Target, a DUF7793 domain-containing protein from Nannocystis: MPFFYEEATTPQNRPLLRILARDEVTLADAEGLGARIEVGAPNHRWRILSIVEKGTEYSAGARKYFPSLQPKYGAIAVVVTSPIVRAAINMMMRLTGQAPNLRLFTTEAEGLAWLDELEI

Starting nanobody (VHH): EVQLVESGGGLVQPGGSLTLSCAASGFTISTSFMAWYRQAPGKKRELVAGISRNGRTDYMDSVKGRFTISRDNAKNSVYLQMNSLRAEDTAVYYCAAFQFWPGEFVRYWGQGTLVTVSS

Backbone model:
């Protein structure tokens, strides 16, 4: 089971869905997230803190599906804990525009702080 | 299966030039941030250069002005033109691909190609 879900709150008591991703994320797993955040579903438009474990892989179907989720979450912080990619993440963020409700972080604390302060 | 295969490494004299190539298979690079890393003997792997999907580039200070990263999406390939090579550029060079979607992060590495700068 590659997605572990935890409903929580931010320090300012904002609803938060925490997700731990590990092993292999399939299309079915990605669709499961979609169902949680769909219009009318419990976590629709929530803040999401998505923690990606080192070595997590995504099927081609999952990778194709994830972009369709953007209108369904309020904001998402993606935490990638591998130090070797930090400079590349920073360079990519400088060179490309970001959606205002999506950011990459290298620590969980930074991602949580951003979500807590963000107005959505 | 996703693969990145580097080629073009070799022995070159100081002040010389070399072009590295990275051929991707199993995915298209058109939506990826592509990068070159290097790892000198006894050192950690370090970022050298990156290129966004729309062709914008950036470089670490140690190579700026000497190295040029480029992409050819039609050939599904990325290149590193290395000029004015120095002994400290000796390393195994790795191609990397980064794919970012809302909520997800994926990274791929090549196996590397050796560049030796020596008299």
């Amino acid at each position: 089971m590659p997605f572990f879900y935890e409903e929580a709150t931010t320090p300012q008591n904002r609803p938060l869905l925490r997700i731990l991703a590990r092993d292999e994320v399939t299309l079915a797993d990605a669709e499961g997230l979609g169902a949680r955040i769909e219009v009318g579903a419990p976590n629709h438009r929530w803040r999401i803190l998505s923690i990606v474990e080192k070595g997590t892989e995504y099927s081609a179907g999952a990778r194709k599906y994830f972009p369709s989720l953007q209108p369904k979450y309020g904001a998402i912080a993606v935490v990638v804990t591998s130090p070797i990619v930090r400079a590349a993440i920073n360079m990519m963020m400088r060179l490309t525009g970001q959606a205002p409700n999506l950011r990459l972080f290298t620590t969980e604390a930074e991602g949580l702080a951003w979500l807590d302060e963000l107005e959505i | 299966e996703v693969q990145l295969v580097e080629s073009g490494g070799g022995l070159v004299q100081p002040g010389g030039s070399l072009t590295l190539s990275c051929a991707a298979s199993g995915f298209t690079i058109s939506t990826s941030f592509m990068a070159w890393y290097r790892q000198a003997p006894g050192k950690k792997r370090e970022l050298v250069a990156g290129i966004s999907r729309n062709g914008r580039t950036d470089y670490m200070d140690s190579v700026k002005g000497r190295f040029t990263i480029s992409r050819d999406n039609a050939k599904n390939s990325v290149y590193l033109q290395m000029n004015s090579l120095r002994a400290e550029d000796t390393a195994v060079y790795y191609c990397a691909a980064f794919q970012f979607w809302p909520g997800e992060f994926v990274r791929y590495w090549g196996q590397g190609t050796l560049v030796t700068v020596s008299s």

The site was largely hydrophobic. A helical stretch of the target, I84 to L95, lay against the binder's F33, F98 and framework, with a salt bridge from binder D58 to target R94. The rest of CDR3 reached toward target strand residues V80, L102 and L104, and on to Y58, R63 and F66.

Residues are numbered sequentially along each chain, not by an antibody scheme. All structures and binding effects described here were computed, and none was measured.

## Variant 1: F33Y/F100M/G103S

F33Y/F100M/G103S gave a large predicted loss against the starting design, the first parent. Binder F33 had rested on target M91 and M92, and F100 on target M92 and L104, while G103 only grazed the surface. The variant could not be placed reliably, and no single mutation could be blamed.

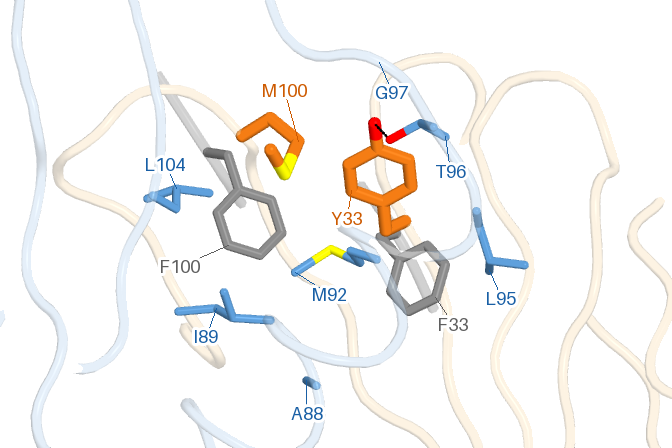
F33Y and F100M near target M92, L95 and L104, with old side chains in gray, new ones in orange and target residues in blue. Each close-up shows one of several predicted models, with close polar atoms joined by dashes; the text counts only contacts that most of the models share.

## Variant 2: R56I

R56I, in CDR2, brought a predicted loss. The arginine had lain against target L95 and hydrogen-bonded to its backbone. An isoleucine side chain cannot make that bond, which may explain the result, though there was no dependable pose to check.

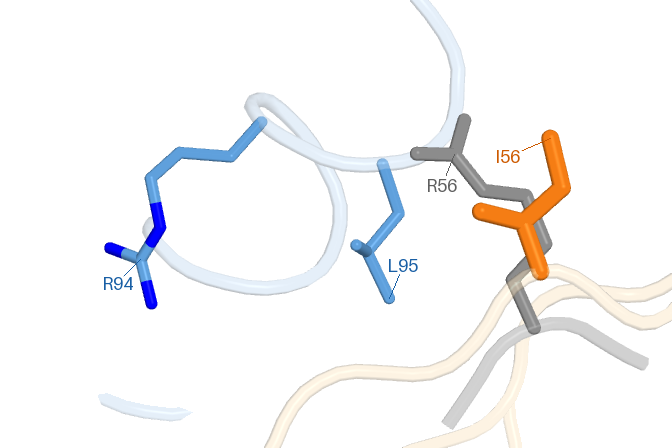
R56I beside target R94 and L95.

## Variant 3: P102G

P102G produced a large predicted gain and became the parent. The CDR3 proline had contacted target Q70, Y73 and L102, whereas glycine only brushed that area. Elsewhere, binder F100 picked up target V78 and R103, and binder Y37 reached target A88. Freeing the backbone from proline's ring probably let the loop settle better.

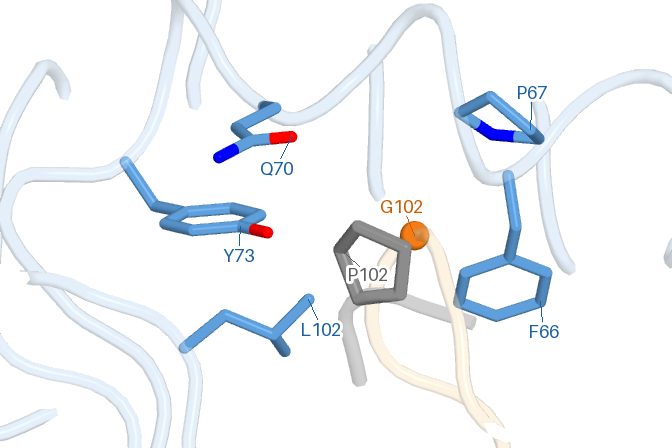
P102G among target F66, P67, Q70, Y73 and L102.

## Variant 4: S52T

A predicted loss followed S52T in CDR2. Threonine kept serine's contact with target L95 and added T96. Other contacts shifted both ways: binder F33 and W101 gained some, but binder Y37 and L47 left target A88, and F100 left target R103. The extra methyl may have nudged the binder into a poorer fit.

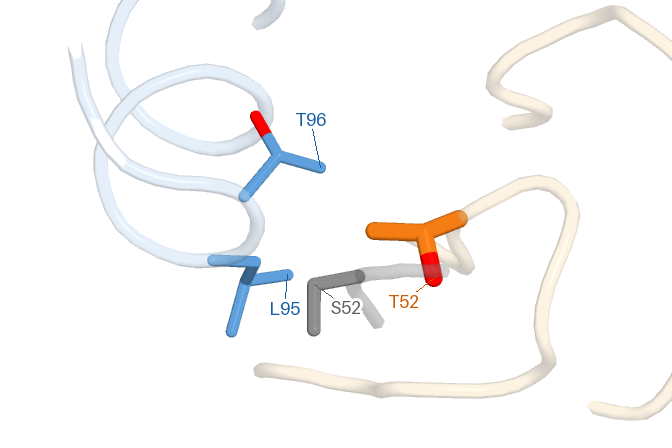
S52T next to target L95 and T96.

## Variant 5: F100L

F100L left predicted binding essentially unchanged and was not carried forward. Leucine preserved this CDR3 position's contacts with target V78, L102 and L104, giving up only R103. A smaller hydrophobic side chain apparently served these strand residues as well as an aromatic ring.

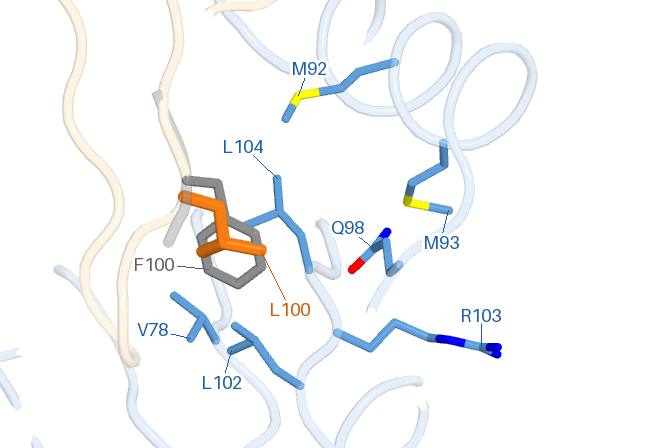
F100L facing target V78, L102, R103 and L104.

## Variant 6: G103R

G103R caused a large predicted loss. The CDR3 glycine had sat just within reach of target F66, Y73, I76, V78 and L102, and the variant had no trustworthy pose. That mostly nonpolar pocket probably offered neither room for arginine nor a partner for its charge.

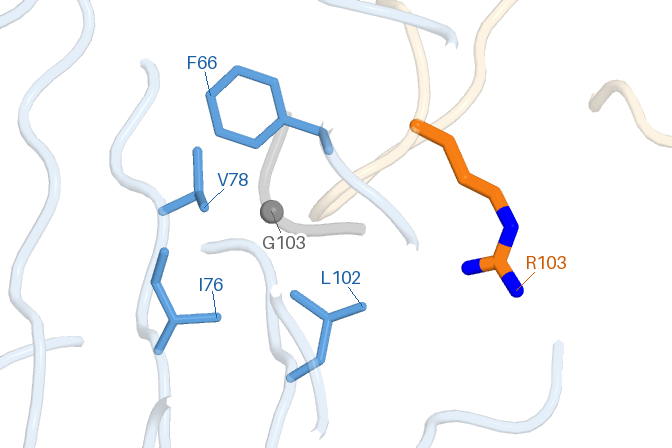
G103R laid onto the parent's pose, with target F66, I76, V78 and L102.

## Variant 7: R53K

The prediction for R53K was neutral, and the parent stayed. This CDR2 arginine had only skimmed target T96 and G97, and lysine made no consistent contact. Exchanging one positive residue for another at the rim seemed to matter little.

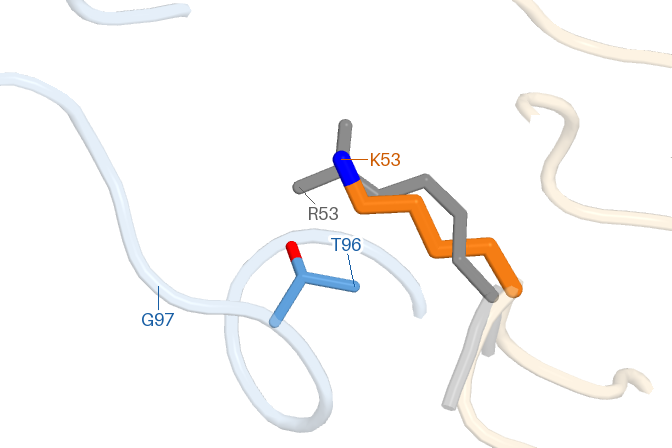
R53K near target T96 and G97.

## Variant 8: D58I

With D58I came a large predicted loss. The CDR2 aspartate had touched target M91 and formed the salt bridge to target R94. Isoleucine might suit a methionine neighbour, but it cannot pair with arginine. The complex became uncertain, plausibly because that charge pair had helped position the binder.

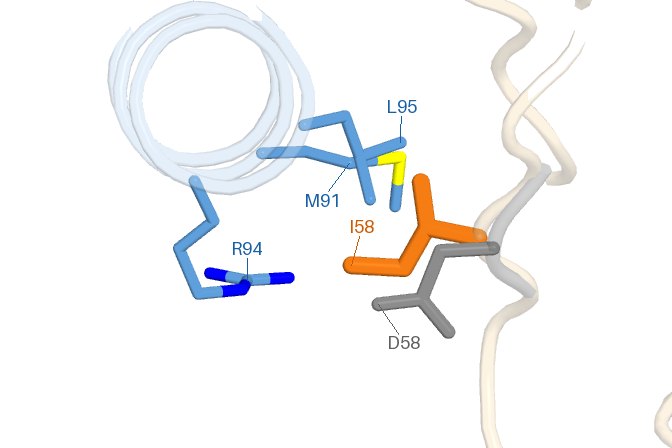
D58I superimposed on the parent's pose, beside target M91, R94 and L95.

## Variant 9: G103V

G103V resulted in a predicted loss. Valine pressed against target F66 and I76, which glycine had scarcely reached, so the contacts alone did not explain the outcome. A β-branched residue may have fitted the backbone shape of this part of CDR3 poorly.

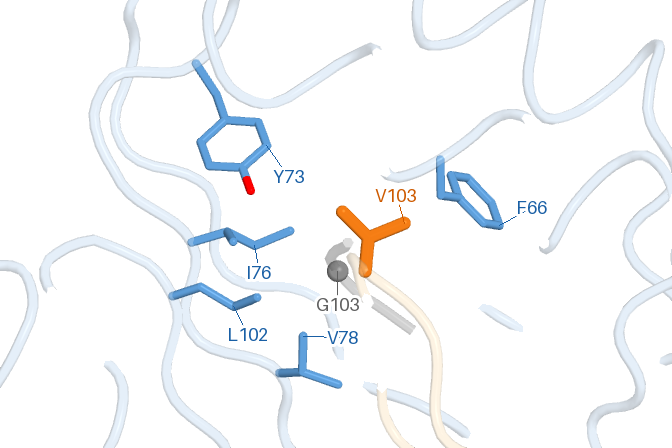
G103V among target F66, Y73, I76, V78 and L102.

## Variant 10: F33Y

On its own, F33Y gave a large predicted loss. The binder adopted a different pose, with this CDR1 residue leaving target M91 and M92 for F4, E6 and L20, and hydrogen-bonding to E6. The added hydroxyl was probably unwelcome against the two methionines, and the new contacts did not compensate.

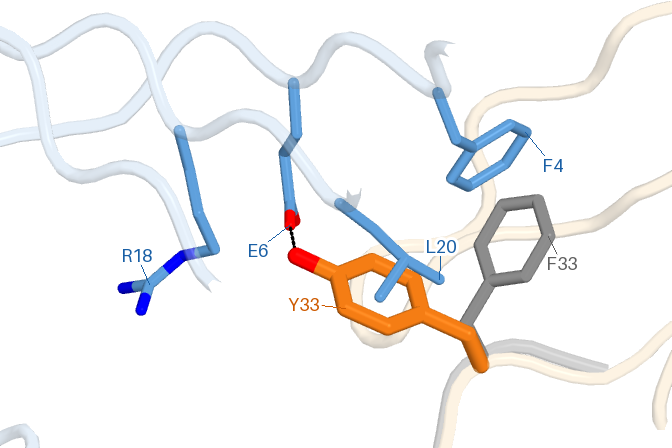
F33Y with the parent laid onto the new pose, near target F4, E6, R18 and L20.

## Variant 11: F98K

F98K led to a large predicted loss. At the base of CDR3, phenylalanine had covered target V85, A88 and M92, a nonpolar face of the helix. No convincing pose emerged with lysine, whose charge would likely be costly to bury there.

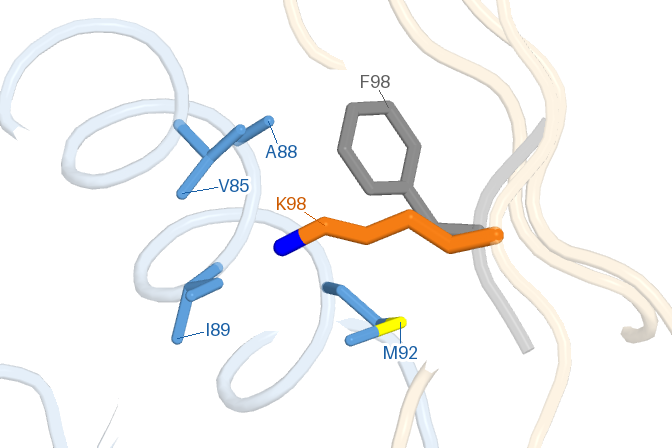
F98K overlaid on the parent's pose, against target V85, A88, I89 and M92.

## Variant 12: F100I/G103P/F105L

Together, the CDR3 mutations F100I/G103P/F105L amounted to a predicted loss. Binder I100 kept target V78, L102 and L104 but not R103, and L105 retained target V80, I89 and L104. Proline engaged target F66 and I76 and made a backbone hydrogen bond to target S50. Binder Y37 and R107 lost target A88 and V85, respectively. This variant alone could not separate the three effects.

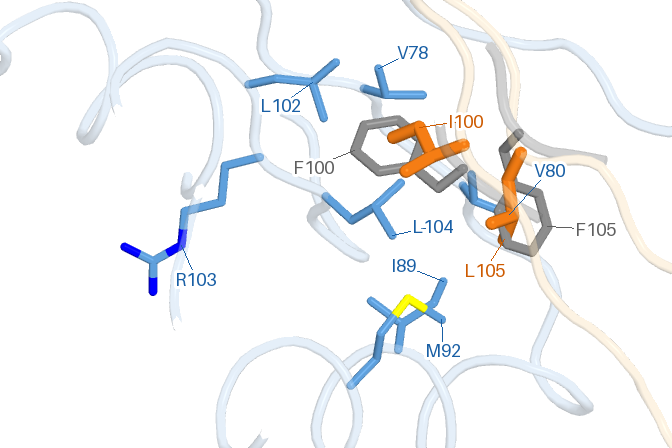
F105L and F100I with target V78, V80, I89, L102 and L104.

## Variant 13: F105V

For F105V, the predicted loss was large. Valine still met target V80 and I89 but no longer reached L104. Binder F100 traded target L102 for M92, and target A88 lost binder Y37 and L47 while gaining F33. The short side chain probably underfilled the space between the target's strands and helix.

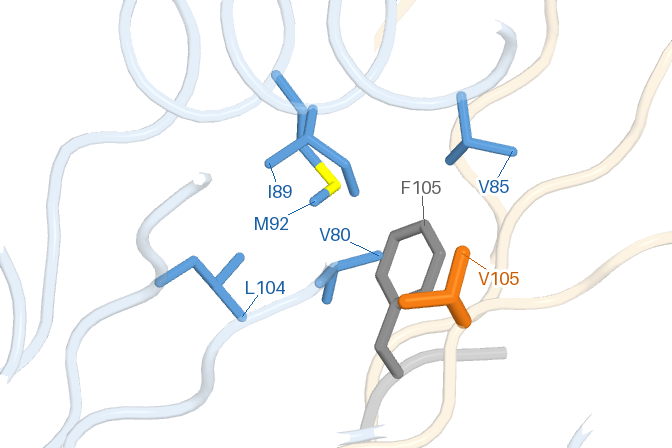
F105V amid target V80, V85, I89, M92 and L104.

## Variant 14: G103P

G103P alone yielded a predicted gain and joined P102G in the parent. Where glycine had made only glancing contact, proline nestled against target L33, F66 and I76, with a backbone hydrogen bond to target S50. Binder F33 and F105 added helix contacts, although Y37 and F100 shed some contacts.

Valine had also reached target F66 and I76, so proline's advantage plausibly lay in shaping the backbone for that bond. The result also pointed to F100I, F105L or their combination as the liability in variant 12.

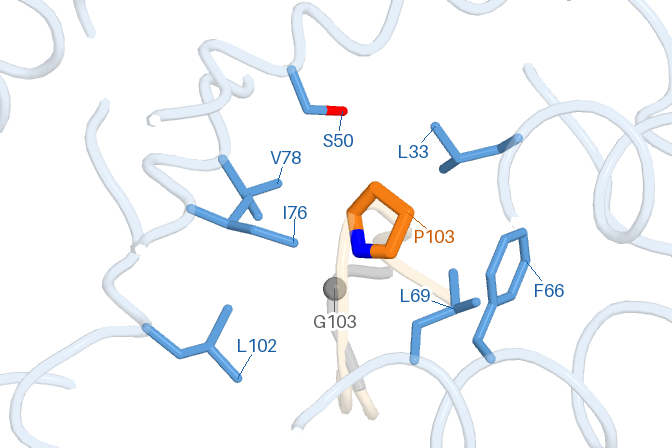
G103P surrounded by target L33, S50, F66 and I76.

## Variant 15: T28S/F100I/W101L

T28S/F100I/W101L delivered a predicted gain, and all three mutations were carried forward. Position 28 in CDR1 had no stable contact before or after. Binder I100 held target L102 and L104 and exchanged M93 for M92, while L101 lay on target R63, where tryptophan had lain on target P67.

Binder E104 also gained contact with target F3 and a hydrogen bond to target Y58, though P103 lost target L33. Smaller side chains may have let CDR3 reseat, but no mutation could be credited individually.

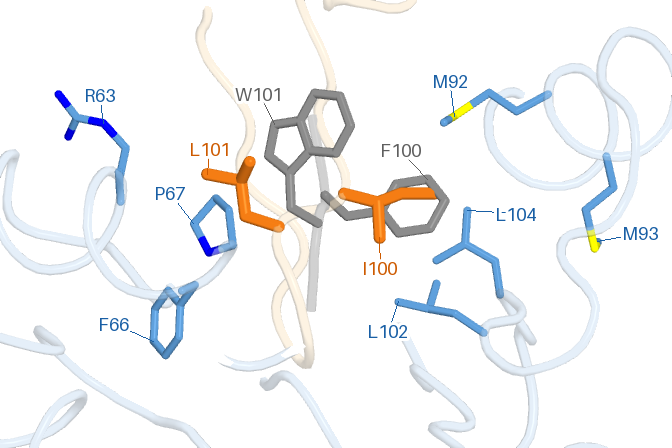
F100I and W101L with target R63, P67, M92, L102 and L104.

## Variant 16: F33V/S52D/F105Y

A large predicted loss accompanied F33V/S52D/F105Y. Binder F33 had covered target M91, M92 and L95, S52 had grazed target L95 and T96, and F105 had sat among target V80, V85, I89, M92 and L104. The variant's placement was unresolved. Lost bulk at 33, a new charge at 52 or a buried hydroxyl at 105 could each have contributed.

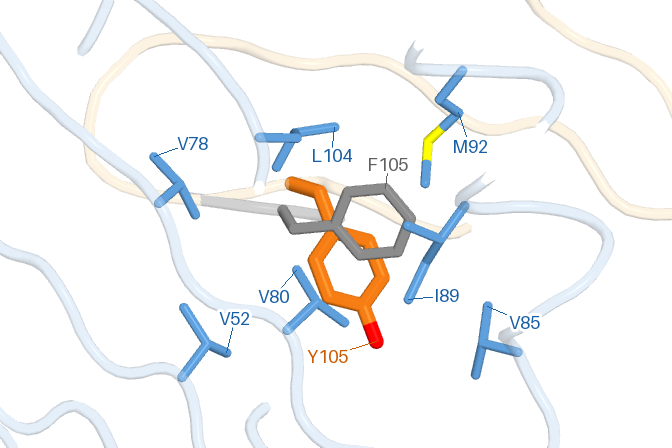
F105Y among target V80, V85, I89, M92 and L104.

## Variant 17: Y59F

Y59F made no appreciable difference to predicted binding and was not kept. Either ring at this CDR2 position made only marginal contact with target M91, so the hydroxyl appeared dispensable. A new hydrogen bond from binder R107 to the backbone of target E53 brought no evident benefit.

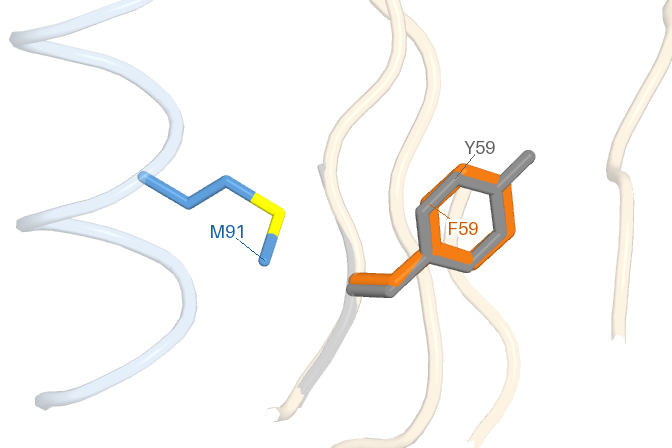
Y59F beside target M91.

## Variant 18: P103F

P103F incurred a large predicted loss. Phenylalanine kept target F66 and I76 and added L33, I48, L69 and Y73, but the backbone hydrogen bond to target S50 disappeared. Binder F33, L101 and E104 also lost target L95, R63 and F3, respectively, despite gains elsewhere. Filling the pocket more fully apparently could not replace the loop geometry that proline supported.

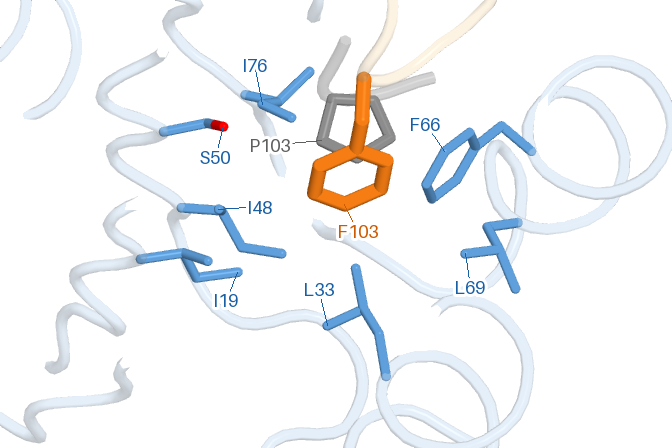
P103F with target L33, I48, S50, F66, L69 and I76.

## The resulting design

The best design was variant 15, which carried T28S/F100I/W101L/P102G/G103P. It showed a large predicted gain over the start and a confidently modelled interface.

Its sequence: EVQLVESGGGLVQPGGSLTLSCAASGFSISTSFMAWYRQAPGKKRELVAGISRNGRTDYMDSVKGRFTISRDNAKNSVYLQMNSLRAEDTAVYYCAAFQILGPEFVRYWGQGTLVTVSS

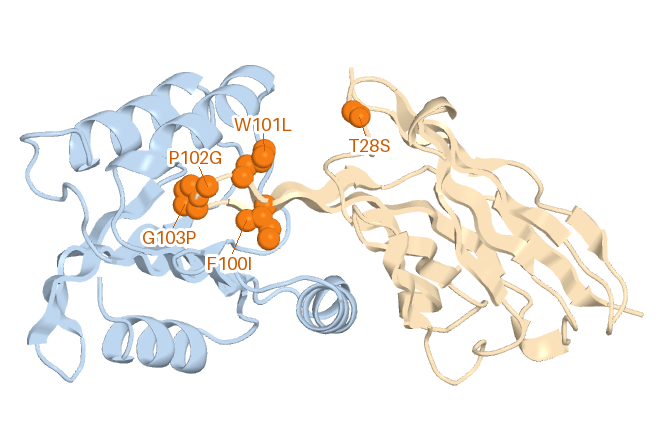
The whole final complex, with the target in pale blue, the binder in pale orange and side chains that differ from the start as orange spheres.

## What this target wants

Along the target's I84 to L95 helix, the predictions favored nonpolar rings at binder 33 and 98, supported by framework residues Y37, R45, L47 and W109, which were never varied. They also favored two polar anchors in CDR2: D58 for the salt bridge to target R94, and R56 for the bond to the backbone of target L95.

In CDR3, they favored phenylalanine at 105 and a hydrophobic residue at 100, where an aliphatic one sufficed. The clearest predicted gains came from glycine at 102 and then proline at 103, a pairing that probably shaped the loop to reach target S50, F66 and I76. Binder E104 and Y108 supplied hydrogen bonds to target Y58 and R63, though neither was tested by mutation.

The predictions argued against a hydroxyl on the ring at binder 33, positive charge at 98 or 103, hydrophobic replacements for the CDR2 anchors, threonine at 52 and a small side chain at 105. Valine and phenylalanine at 103 were also disfavored despite touching more of the target, which suggested that loop shape mattered more there than added hydrophobic bulk.